Binder edits at a GNAT family acetyltransferase

The target was a GNAT family acetyltransferase from Propionibacteriaceae, possibly a single domain of the protein. Its site comprised a strand with flanking loops, the helical region at the amino terminus, and a partly hydrophobic helix further along the chain.

Target sequence: MDPDEVASVAKAHIVMQAATYAPYAQGDFTAQLYDSLDARIPDMLKTDRVMVAKNAWGNIVAVGMAGDGPEHWEQPDDPSFVWPSVTRYLKTLFTMPGTHGSGLGTAMLEAVLPDGEAAYLWTMTENPRAIRFYEKHGFAPDGYGKIAVGFGNMQMIRMVRNPDVGTDGVGVLVDEAI

Starting minibinder, 68 residues: MLIFELASSKTGTLMKVGATPDGEIYISKEAKENITKEDVDIFVRAFKNFLDKENLEKLKKELEKFLK

A model of the two together, with the target as the first chain:
């Protein structure tokens, strides 16, 4: 992606996060979002798969991003970290408000995680619309959650789809001939 | 025209595909040069709820022309 386009996508994401979460977030949340712009640009350039939807006026109306986790912010070196059962990670999925109910969210998800690809994601517990959307697409809570300390101290849950796909390394279990 | 842009850091590709409900199609040069069967399926699924059956099939056939 062109660096200027990456910056535009990152700004659109910040605007959507502010609109969605500012009512629920603690602290100086909106300022923290805008301060994160410079970090988002290189992070997006490293993302394995990015889909962007643009309307007839060239405006970004949806973004989806997928790659492999865990990411640094998840703190995988923390002894209390619970490893997800799959490493594929839905990093970002958003649609602009005027596109809700159009099927665009489904289109973006299927573009970055096609064919029911096994993956995990984080979502805020205060966003029930997102939770219902992910449940419709086969995601379920895996029982792990975190406080988003760098993201307005909101409660997040982790959700996983198709956790049994990567059973590589499961030994042949001989029954208990004990 | 609704345009989907698919980028991959692993391949360094940026493919752009656009379509209208009345059957106009746009396919970027990089998409024509690099599109795979999997990418065709991705774009067709992305347009599924925005095009009727006839125009969705037309889009699929136009994209398939560029498969290696």
């Amino acid at each position: 992606m062109d660096p200027d386009e990456v910056a535009s996508v990152a700004k659109a994401h910040i605007v959507m996060q502010a609109a969605t979460y500012a009512p629920y977030a603690q602290g100086d949340f909106t300022a923290q979002l805008y301060d994160s712009l410079d970090a988002r640009i290189p992070d997006m350039l490293k993302t394995d798969r990015v889909m962007v939807a643009k309307n007839a006026w060239g405006n970004i109306v949806a973004v989806g991003m997928a790659g492999d986790g865990p990411e640094h912010w998840e703190q995988p070196d923390d002894p209390s970290f619970v490893w997800p059962s799959v490493t594929r990670y839905l990093k970002t999925l958003f649609t602009m408000p005027g596109t809700h109910g159009s099927g665009l969210g489904t289109a973006m998800l299927e573009a970055v995680l096609p064919d029911g690809e096994a993956a995990y994601l984080w979502t805020m517990t205060e966003n029930p619309r997102a939770i219902r959307f992910y449940e419709k697409h086969g995601f379920a809570p895996d029982g792990y959650g975190k406080i988003a300390v760098g993201f307005g101290n909101m409660q997040m849950i982790r959700m996983v789809r198709n956790p049994d796909v990567g059973t590589d390394g499961v030994g042949v279990l001989v029954d208990e001939a004990i | 025209m609704l345009i989907f842009e698919l980028a991959s850091s692993k391949t360094g590709t940026l493919m752009k595909v656009g379509a209208t409900p009345d059957g106009e199609i746009y396919i970027s040069k990089e998409a024509k040069e690099n599109i795979t069967k999997e990418d065709v399926d991705i774009f067709v699924r992305a347009f599924k709820n925005f095009l009727d059956k006839e125009n969705l099939e037309k889009l699929k056939k136009e994209l398939e022309k560029f498969l290696k």

All structures and outcomes were computed, and none was tested by experiment. Initially, the binder's first strand paired with the target's through backbone hydrogen bonds to Val50, Val52 and Lys54, while the binder's second helix reached target Ala111 and Asp115. Each trial edited the best binder so far, called the baseline, and edits were carried forward only where stated.

Trial 1. Glutamate 5 was changed to arginine. On the binder's first strand, it had formed a salt bridge with target Lys54 and a backbone bond with Val52, close to the target's own Glu5. Put simply, the edit was predicted to make binding far weaker. No reliable bound arrangement emerged. Placing a positive charge beside Lys54 probably cost more than was gained by relieving repulsion between the glutamates.

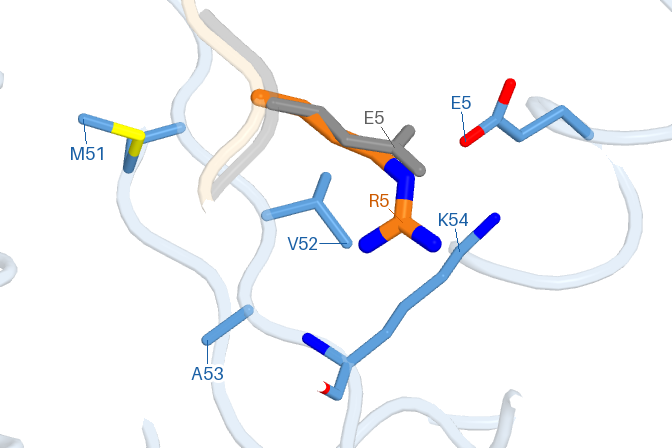
Glutamate 5 to arginine, overlaid on the earlier pose near target Glu5, Val52 and Lys54, with the old side chain gray, the new one orange and target residues blue. The close-ups each come from a single predicted structure, whose polar contacts are dashed; the text goes by what most predictions agree on, which may be fewer bonds.

Trial 2. Arginine 45, in the second helix, was changed to isoleucine. It had formed a salt bridge with target Asp115. Relative to the baseline, predicted binding improved, and the edit was kept. Ile45 rested against target Glu110, and binder Ile42 gained contact with target Arg49. A compact hydrophobic group may have seated this helix better than a flexible ion pair had.

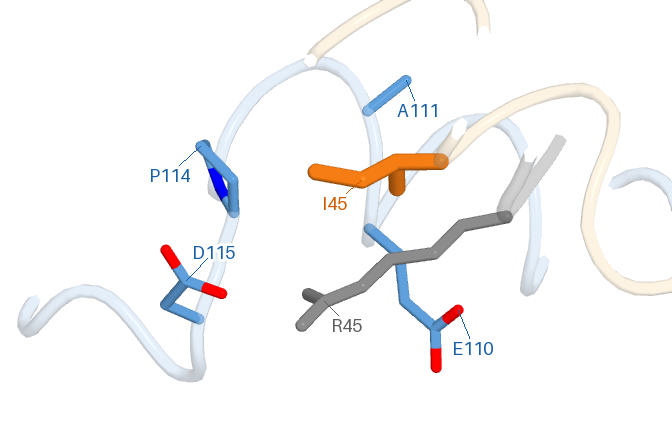
Arginine 45 to isoleucine, with target Glu110, Ala111, Pro114 and Asp115.

Trial 3. The edits were leucine 6 to phenylalanine, alanine 7 to leucine and lysine 16 to methionine. Leu6 had touched target Arg49 and Met51, Ala7 had bonded to the Val50 backbone, and Lys16 had lain near target Lys54. The variant showed a large loss in predicted affinity. Phe6 added contact with Val50 and Leu7 kept the backbone bond, but Met16 had no stable partner and binder Ile42 left Arg49. The ring may have crowded the interface, although no edit was isolated.

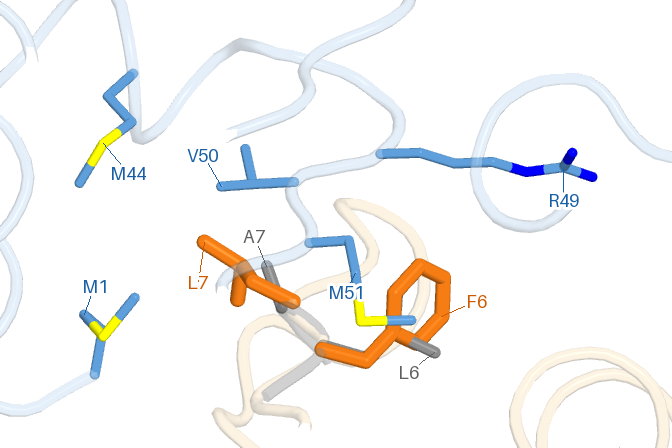
Alanine 7 to leucine and leucine 6 to phenylalanine, with target Arg49, Val50 and Met51.

Trial 4. Phenylalanine 4 was changed to valine, glutamate 38 to alanine and phenylalanine 50 to methionine. Phe4 had nestled among target Met51, Ala53, Leu104 and Met108, Glu38 had paired with target Arg49, and Phe50 had covered Leu104 and Ala107. What followed was a severe impairment of modelled binding. The binder could not be placed with confidence. Losing both rings probably left the hydrophobic patch poorly covered, though the missing salt bridge may also have mattered.

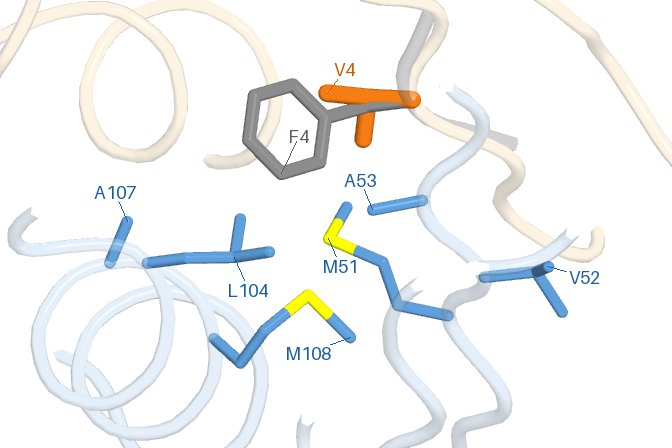
Phenylalanine 4 to valine, overlaid on the earlier pose beside target Met51, Ala53, Leu104 and Met108.

Trial 5. Glutamate 5 was changed to asparagine and phenylalanine 43 to tryptophan. The former had bridged to target Lys54, while the latter had only grazed Met51. Computed binding was much weaker. Again, no dependable complex was found. Asparagine could not supply the salt bridge, and the larger tryptophan may have disturbed the binder's own packing.

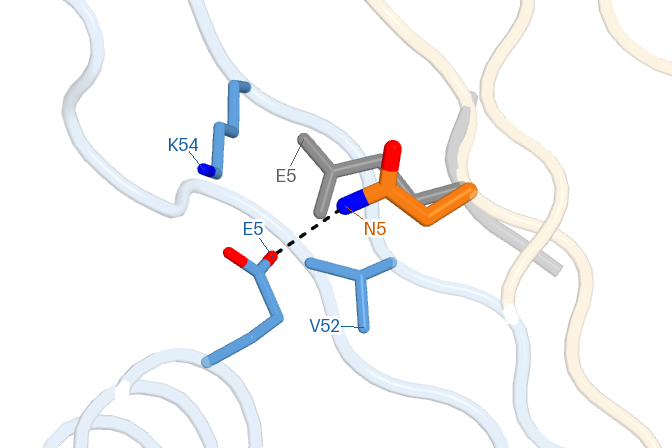
Glutamate 5 to asparagine, with target Glu5, Val52 and Lys54.

Trial 6. The edits were methionine 15 to leucine, isoleucine 45 to tryptophan and aspartate 52 to serine. Only Ile45 had held a steady contact, with target Glu110. Predicted binding moved sharply downward. Trp45 still touched Glu110 and the other two remained unengaged, but binder Met1 lost its backbone bond to target Ala56, and binder Leu14 left target Glu5. The bulky ring may have shifted the binder, although effects on its fold were also possible.

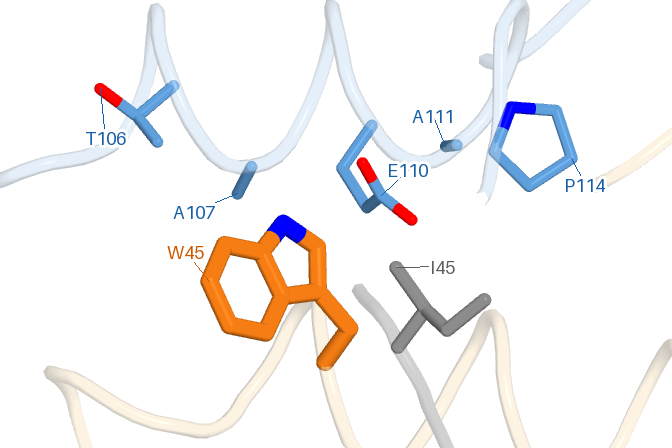
Isoleucine 45 to tryptophan, with target Ala107, Glu110, Ala111 and Pro114.

Trial 7. Isoleucine 3 was changed to asparagine, glutamate 5 to glutamine and isoleucine 45 to valine. The first two had engaged target Lys54, by backbone bond and salt bridge respectively, and the third had touched Glu110. In short, the binder was expected to hold much less tightly. Asn3 and Val45 kept their contacts, whereas Gln5 lay against Lys54 without the salt bridge, and the bond to target Ala56 disappeared. The lost charge was a plausible cause, consistent with trials 1 and 5.

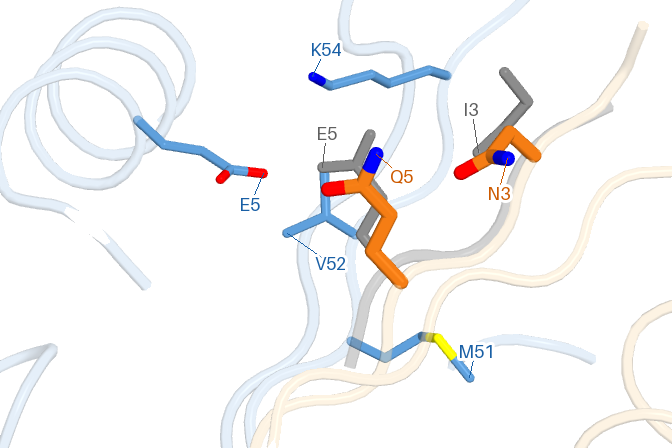
Glutamate 5 to glutamine and isoleucine 3 to asparagine, with target Glu5, Val52 and Lys54.

Trial 8. Leucine 2 was changed to isoleucine and leucine 14 to proline. Leu2 had brushed target Lys54, and Leu14, on the second strand, had rested on target Met1 and Glu5. Against the baseline, predicted binding deteriorated greatly. Ile2 remained marginal, Pro14 merely skimmed target Asp2, and binder Ala7 lost its backbone bond to Val50. Proline, which lacks an amide hydrogen, probably distorted the binder's sheet.

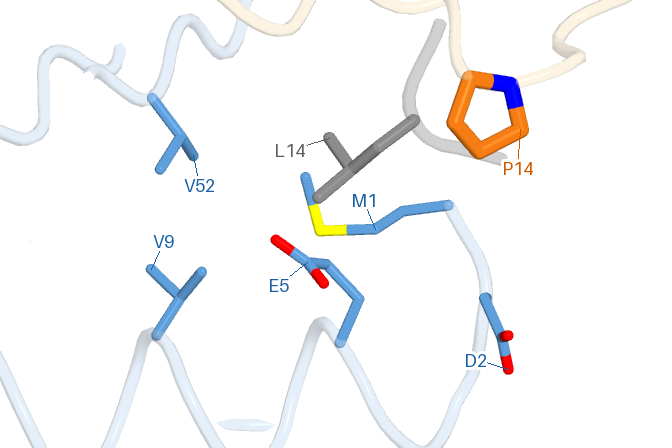
Leucine 14 to proline, with target Met1, Asp2 and Glu5.

Trial 9. Alanine 7 was changed to tyrosine and serine 9 to lysine. Ala7 had offered only its backbone bond to target Val50, and Ser9, in the following loop, had no lasting contact in this baseline. The variant gained predicted affinity, and both edits were kept. Tyr7 retained that bond, packed against target Met1, Leu45 and Val50, and hydrogen-bonded to the Leu45 backbone. Lys9 lay along target Lys46 and Asp48, making a backbone bond with the latter. Together they appeared to extend the interface at this end of the strand.

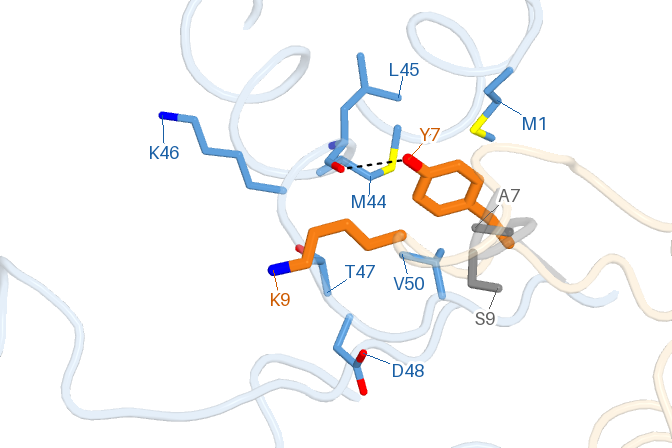
Alanine 7 to tyrosine and serine 9 to lysine, with target Met1, Leu45, Lys46, Asp48 and Val50.

Trial 10. The edits were glutamate 5 to glutamine, tyrosine 7 to histidine and lysine 9 to glutamate. These residues had engaged target Lys54, the Leu45 region and Asp48, respectively. The consequence for modelled binding was a major impairment. Gln5 hydrogen-bonded to target Glu5 and Lys54 but formed no salt bridge, His7 lost the bond to Leu45, and Glu9 placed a negative charge beside Asp48. Any of the three could have contributed.

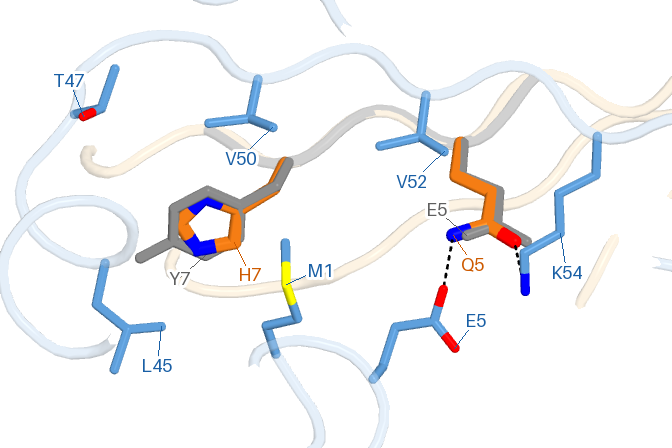
Tyrosine 7 to histidine and glutamate 5 to glutamine, with target Met1, Glu5, Leu45 and Lys54.

Trial 11. Isoleucine 3 was changed to glutamate and tyrosine 7 to proline. Ile3 had bonded to the backbone of target Lys54, and Tyr7 to those of Leu45 and Val50. The computation gave far weaker binding. Glu3 preserved its bond, but Pro7 lost both, and binder Lys9 came away from target Asp48. Proline most likely interrupted the strand pairing.

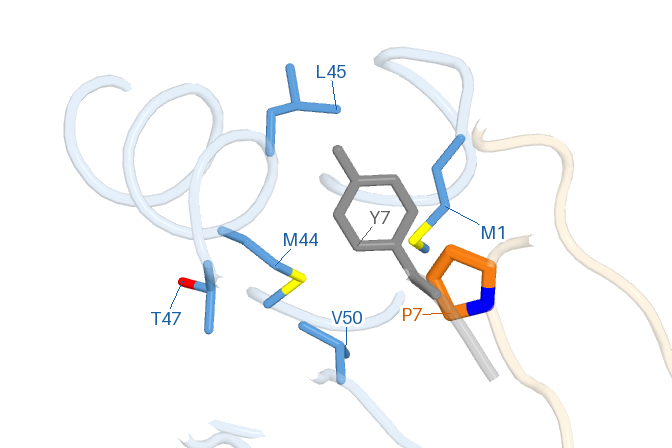
Tyrosine 7 to proline, with target Met1, Leu45 and Val50.

Trial 12. Leucine 2 and isoleucine 3 were each changed to glutamate, and glycine 12 to tryptophan. Leu2 had grazed target Ala53 and Lys54, Ile3 had bonded to the Lys54 backbone, and Gly12 had scarcely reached target Met1. The predicted direction of binding was downward. Both glutamates made backbone bonds with Lys54, and Glu2 also touched Asn55 and Ala56, while Trp12 remained peripheral. These contacts did not explain the decline.

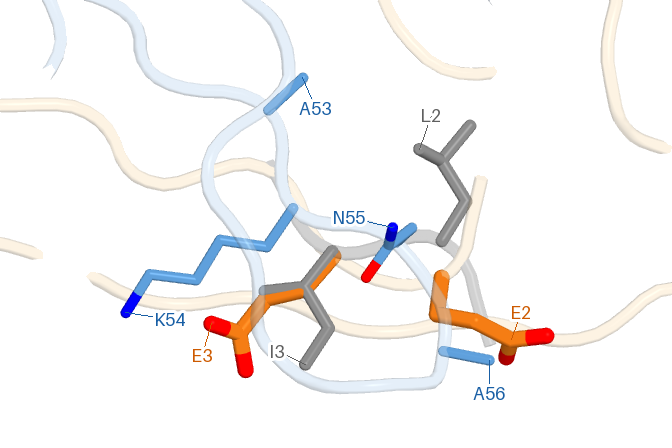
Isoleucine 3 and leucine 2 to glutamate, with target Ala53, Lys54, Asn55 and Ala56.

Trial 13. Isoleucine 3 was changed to threonine and leucine 14 to tyrosine. Ile3 had paired with the backbone of target Lys54, and Leu14 had touched target Met1 and Glu5. Put simply, the binder was predicted to hold about as before, and the baseline stood. Both replacements reproduced the old contacts, probably because each suited a strand.

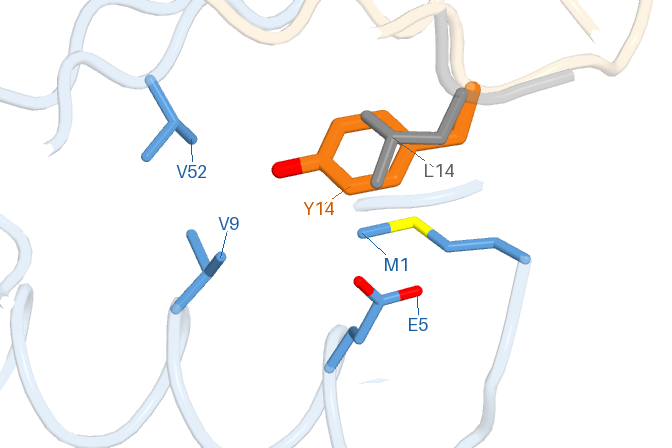
Leucine 14 to tyrosine, with target Met1, Glu5, Val9 and Val52.

Trial 14. The edits were serine 8 to arginine, leucine 14 to tyrosine and asparagine 49 to arginine. Ser8 had brushed target Asp48, Leu14 had rested on target Met1 and Glu5, and Asn49 had no steady partner. Relative to the baseline, predicted binding improved, and all three were kept. The binder's new Arg49 reached target Thr106, Tyr14 preserved the leucine's contacts, and binder Lys9 added target Thr47. The gain came despite Arg8 lying near the target's Arg49 and binder Lys48 losing a salt bridge to Glu110. Trial 13 suggested that the arginines mattered more than the tyrosine, without proving it.

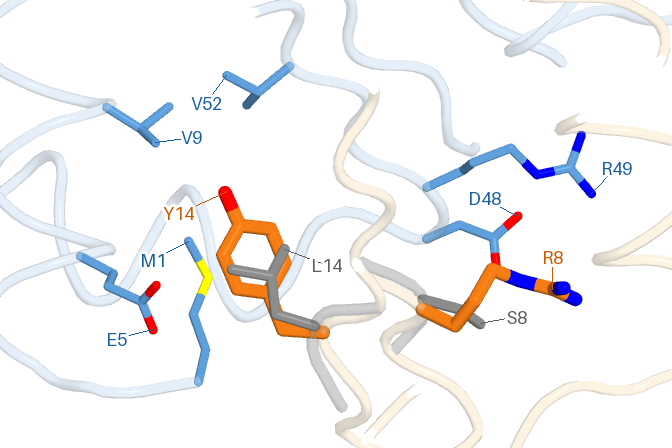
Leucine 14 to tyrosine and serine 8 to arginine, with target Met1, Glu5, Asp48 and Arg49.

Trial 15. Tyrosine 7 was changed to phenylalanine and lysine 9 to aspartate. Tyr7 had packed and hydrogen-bonded at target Leu45, and Lys9 had lain along Lys46, Thr47 and Asp48. The variant lost predicted affinity. The packing survived, but Phe7 lacked the hydroxyl that had bonded to Leu45, and Asp9 sat beside the similarly charged Asp48. Either difference could have accounted for the loss.

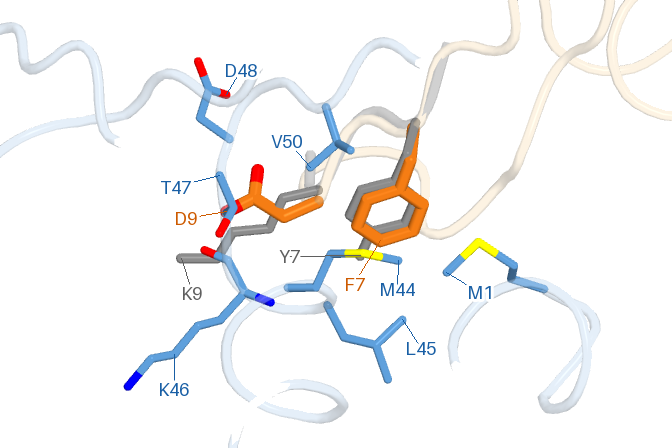
Tyrosine 7 to phenylalanine and lysine 9 to aspartate, with target Leu45, Lys46, Asp48 and Val50.

Trial 16. Lysine 16 was changed to tyrosine and isoleucine 45 to valine. In this baseline Lys16 had formed a salt bridge with target Glu5, near Lys54, and Ile45 had touched Glu110. What followed was impaired binding in the model. Tyr16 found no steady partner, while Val45 stayed on Glu110 and binder Lys48 regained its salt bridge there. Losing the ion pair with Glu5, or shortening residue 45, may have outweighed that recovery.

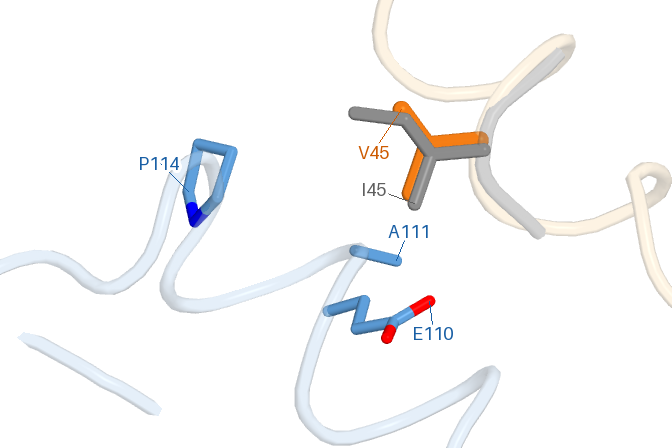
Isoleucine 45 to valine, with target Glu110, Ala111 and Pro114.

Trial 17. Leucine 6 was changed to valine, arginine 8 to isoleucine and tyrosine 14 to arginine. Leu6 had touched target Arg49 and Met51, Arg8 had neighboured that same arginine, and Tyr14 had covered target Met1 and Glu5. Computed binding was far weaker. Arg14 gained a salt bridge with Glu5 and Ile8 grazed Asp48, but Val6 and binder Ile42 both lost target Arg49, and binder Tyr7 left Leu45. Loosened packing along the strand seemed to outweigh the more favorable charges.

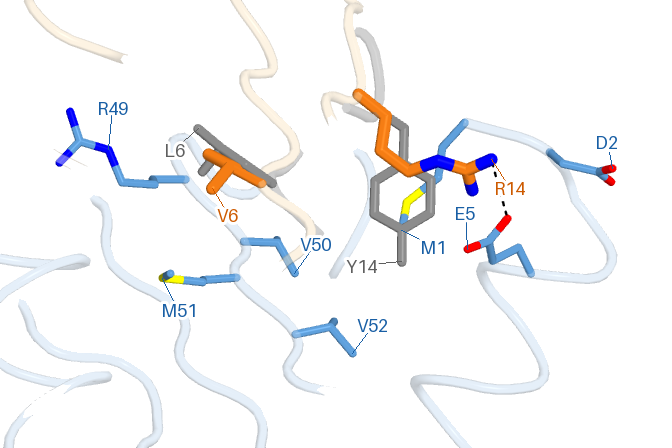
Tyrosine 14 to arginine and leucine 6 to valine, with target Met1, Glu5, Arg49 and Met51.

Trial 18. Tyrosine 7 was changed to leucine and lysine 9 to proline. Tyr7 had engaged target Met1, Leu45 and Val50, and Lys9 the stretch from Lys46 to Asp48. Predicted binding moved downward. Leu7 kept Met1 and Val50 but no longer reached Leu45, while Pro9 touched Leu45 and Thr47 without bonding to Asp48. The missing hydrogen bonds probably weakened this end of the interface.

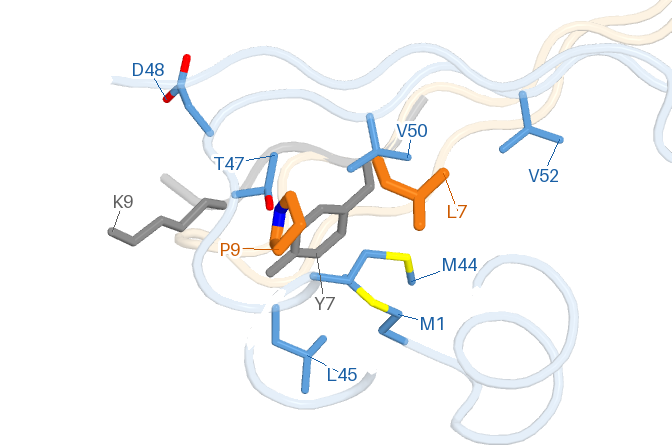
Tyrosine 7 to leucine and lysine 9 to proline, with target Met1, Leu45, Asp48 and Val50.

The best design was that of trial 14, which also carried the edits of trials 2 and 9. It had a confidently modelled interface and was predicted to bind far better than the starting binder.

Final sequence: MLIFELYRKKTGTYMKVGATPDGEIYISKEAKENITKEDVDIFVIAFKRFLDKENLEKLKKELEKFLK

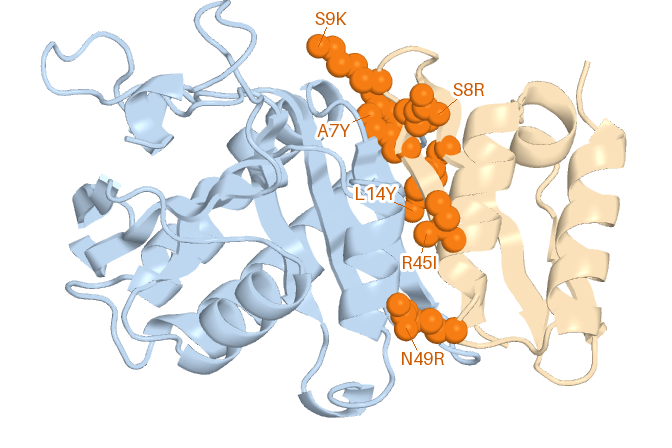
The final complex, with the target pale blue, the binder pale orange and side chains differing from the start as orange spheres.

The predictions favored an unbroken binder strand paired with the target backbone from Asp48 to Ala56. Along it, they favored glutamate at binder position 5 opposite target Lys54, leucine at 6 against target Arg49 and Met51, and tyrosine at 7, which both packed on and hydrogen-bonded to target Leu45. Lysine suited position 9 beside target Asp48 and position 16 beside target Glu5, while position 14 accepted leucine or tyrosine. The target's hydrophobic patch around Leu104 appeared to want aromatic rings at binder positions 4 and 50. Isoleucine at 45 suited target Glu110, and the best design also set Glu38 against the target's Arg49 and its own Arg49 against target Thr106.

The predictions disfavored removing the negative charge at position 5, placing an acid at 9, introducing proline at 7, 9 or 14, and altering side-chain size at 6 or moving away from isoleucine at 45. Only the two arginine-related single edits, at positions 5 and 45, were examined alone, so the remaining preferences were inferences from combined edits.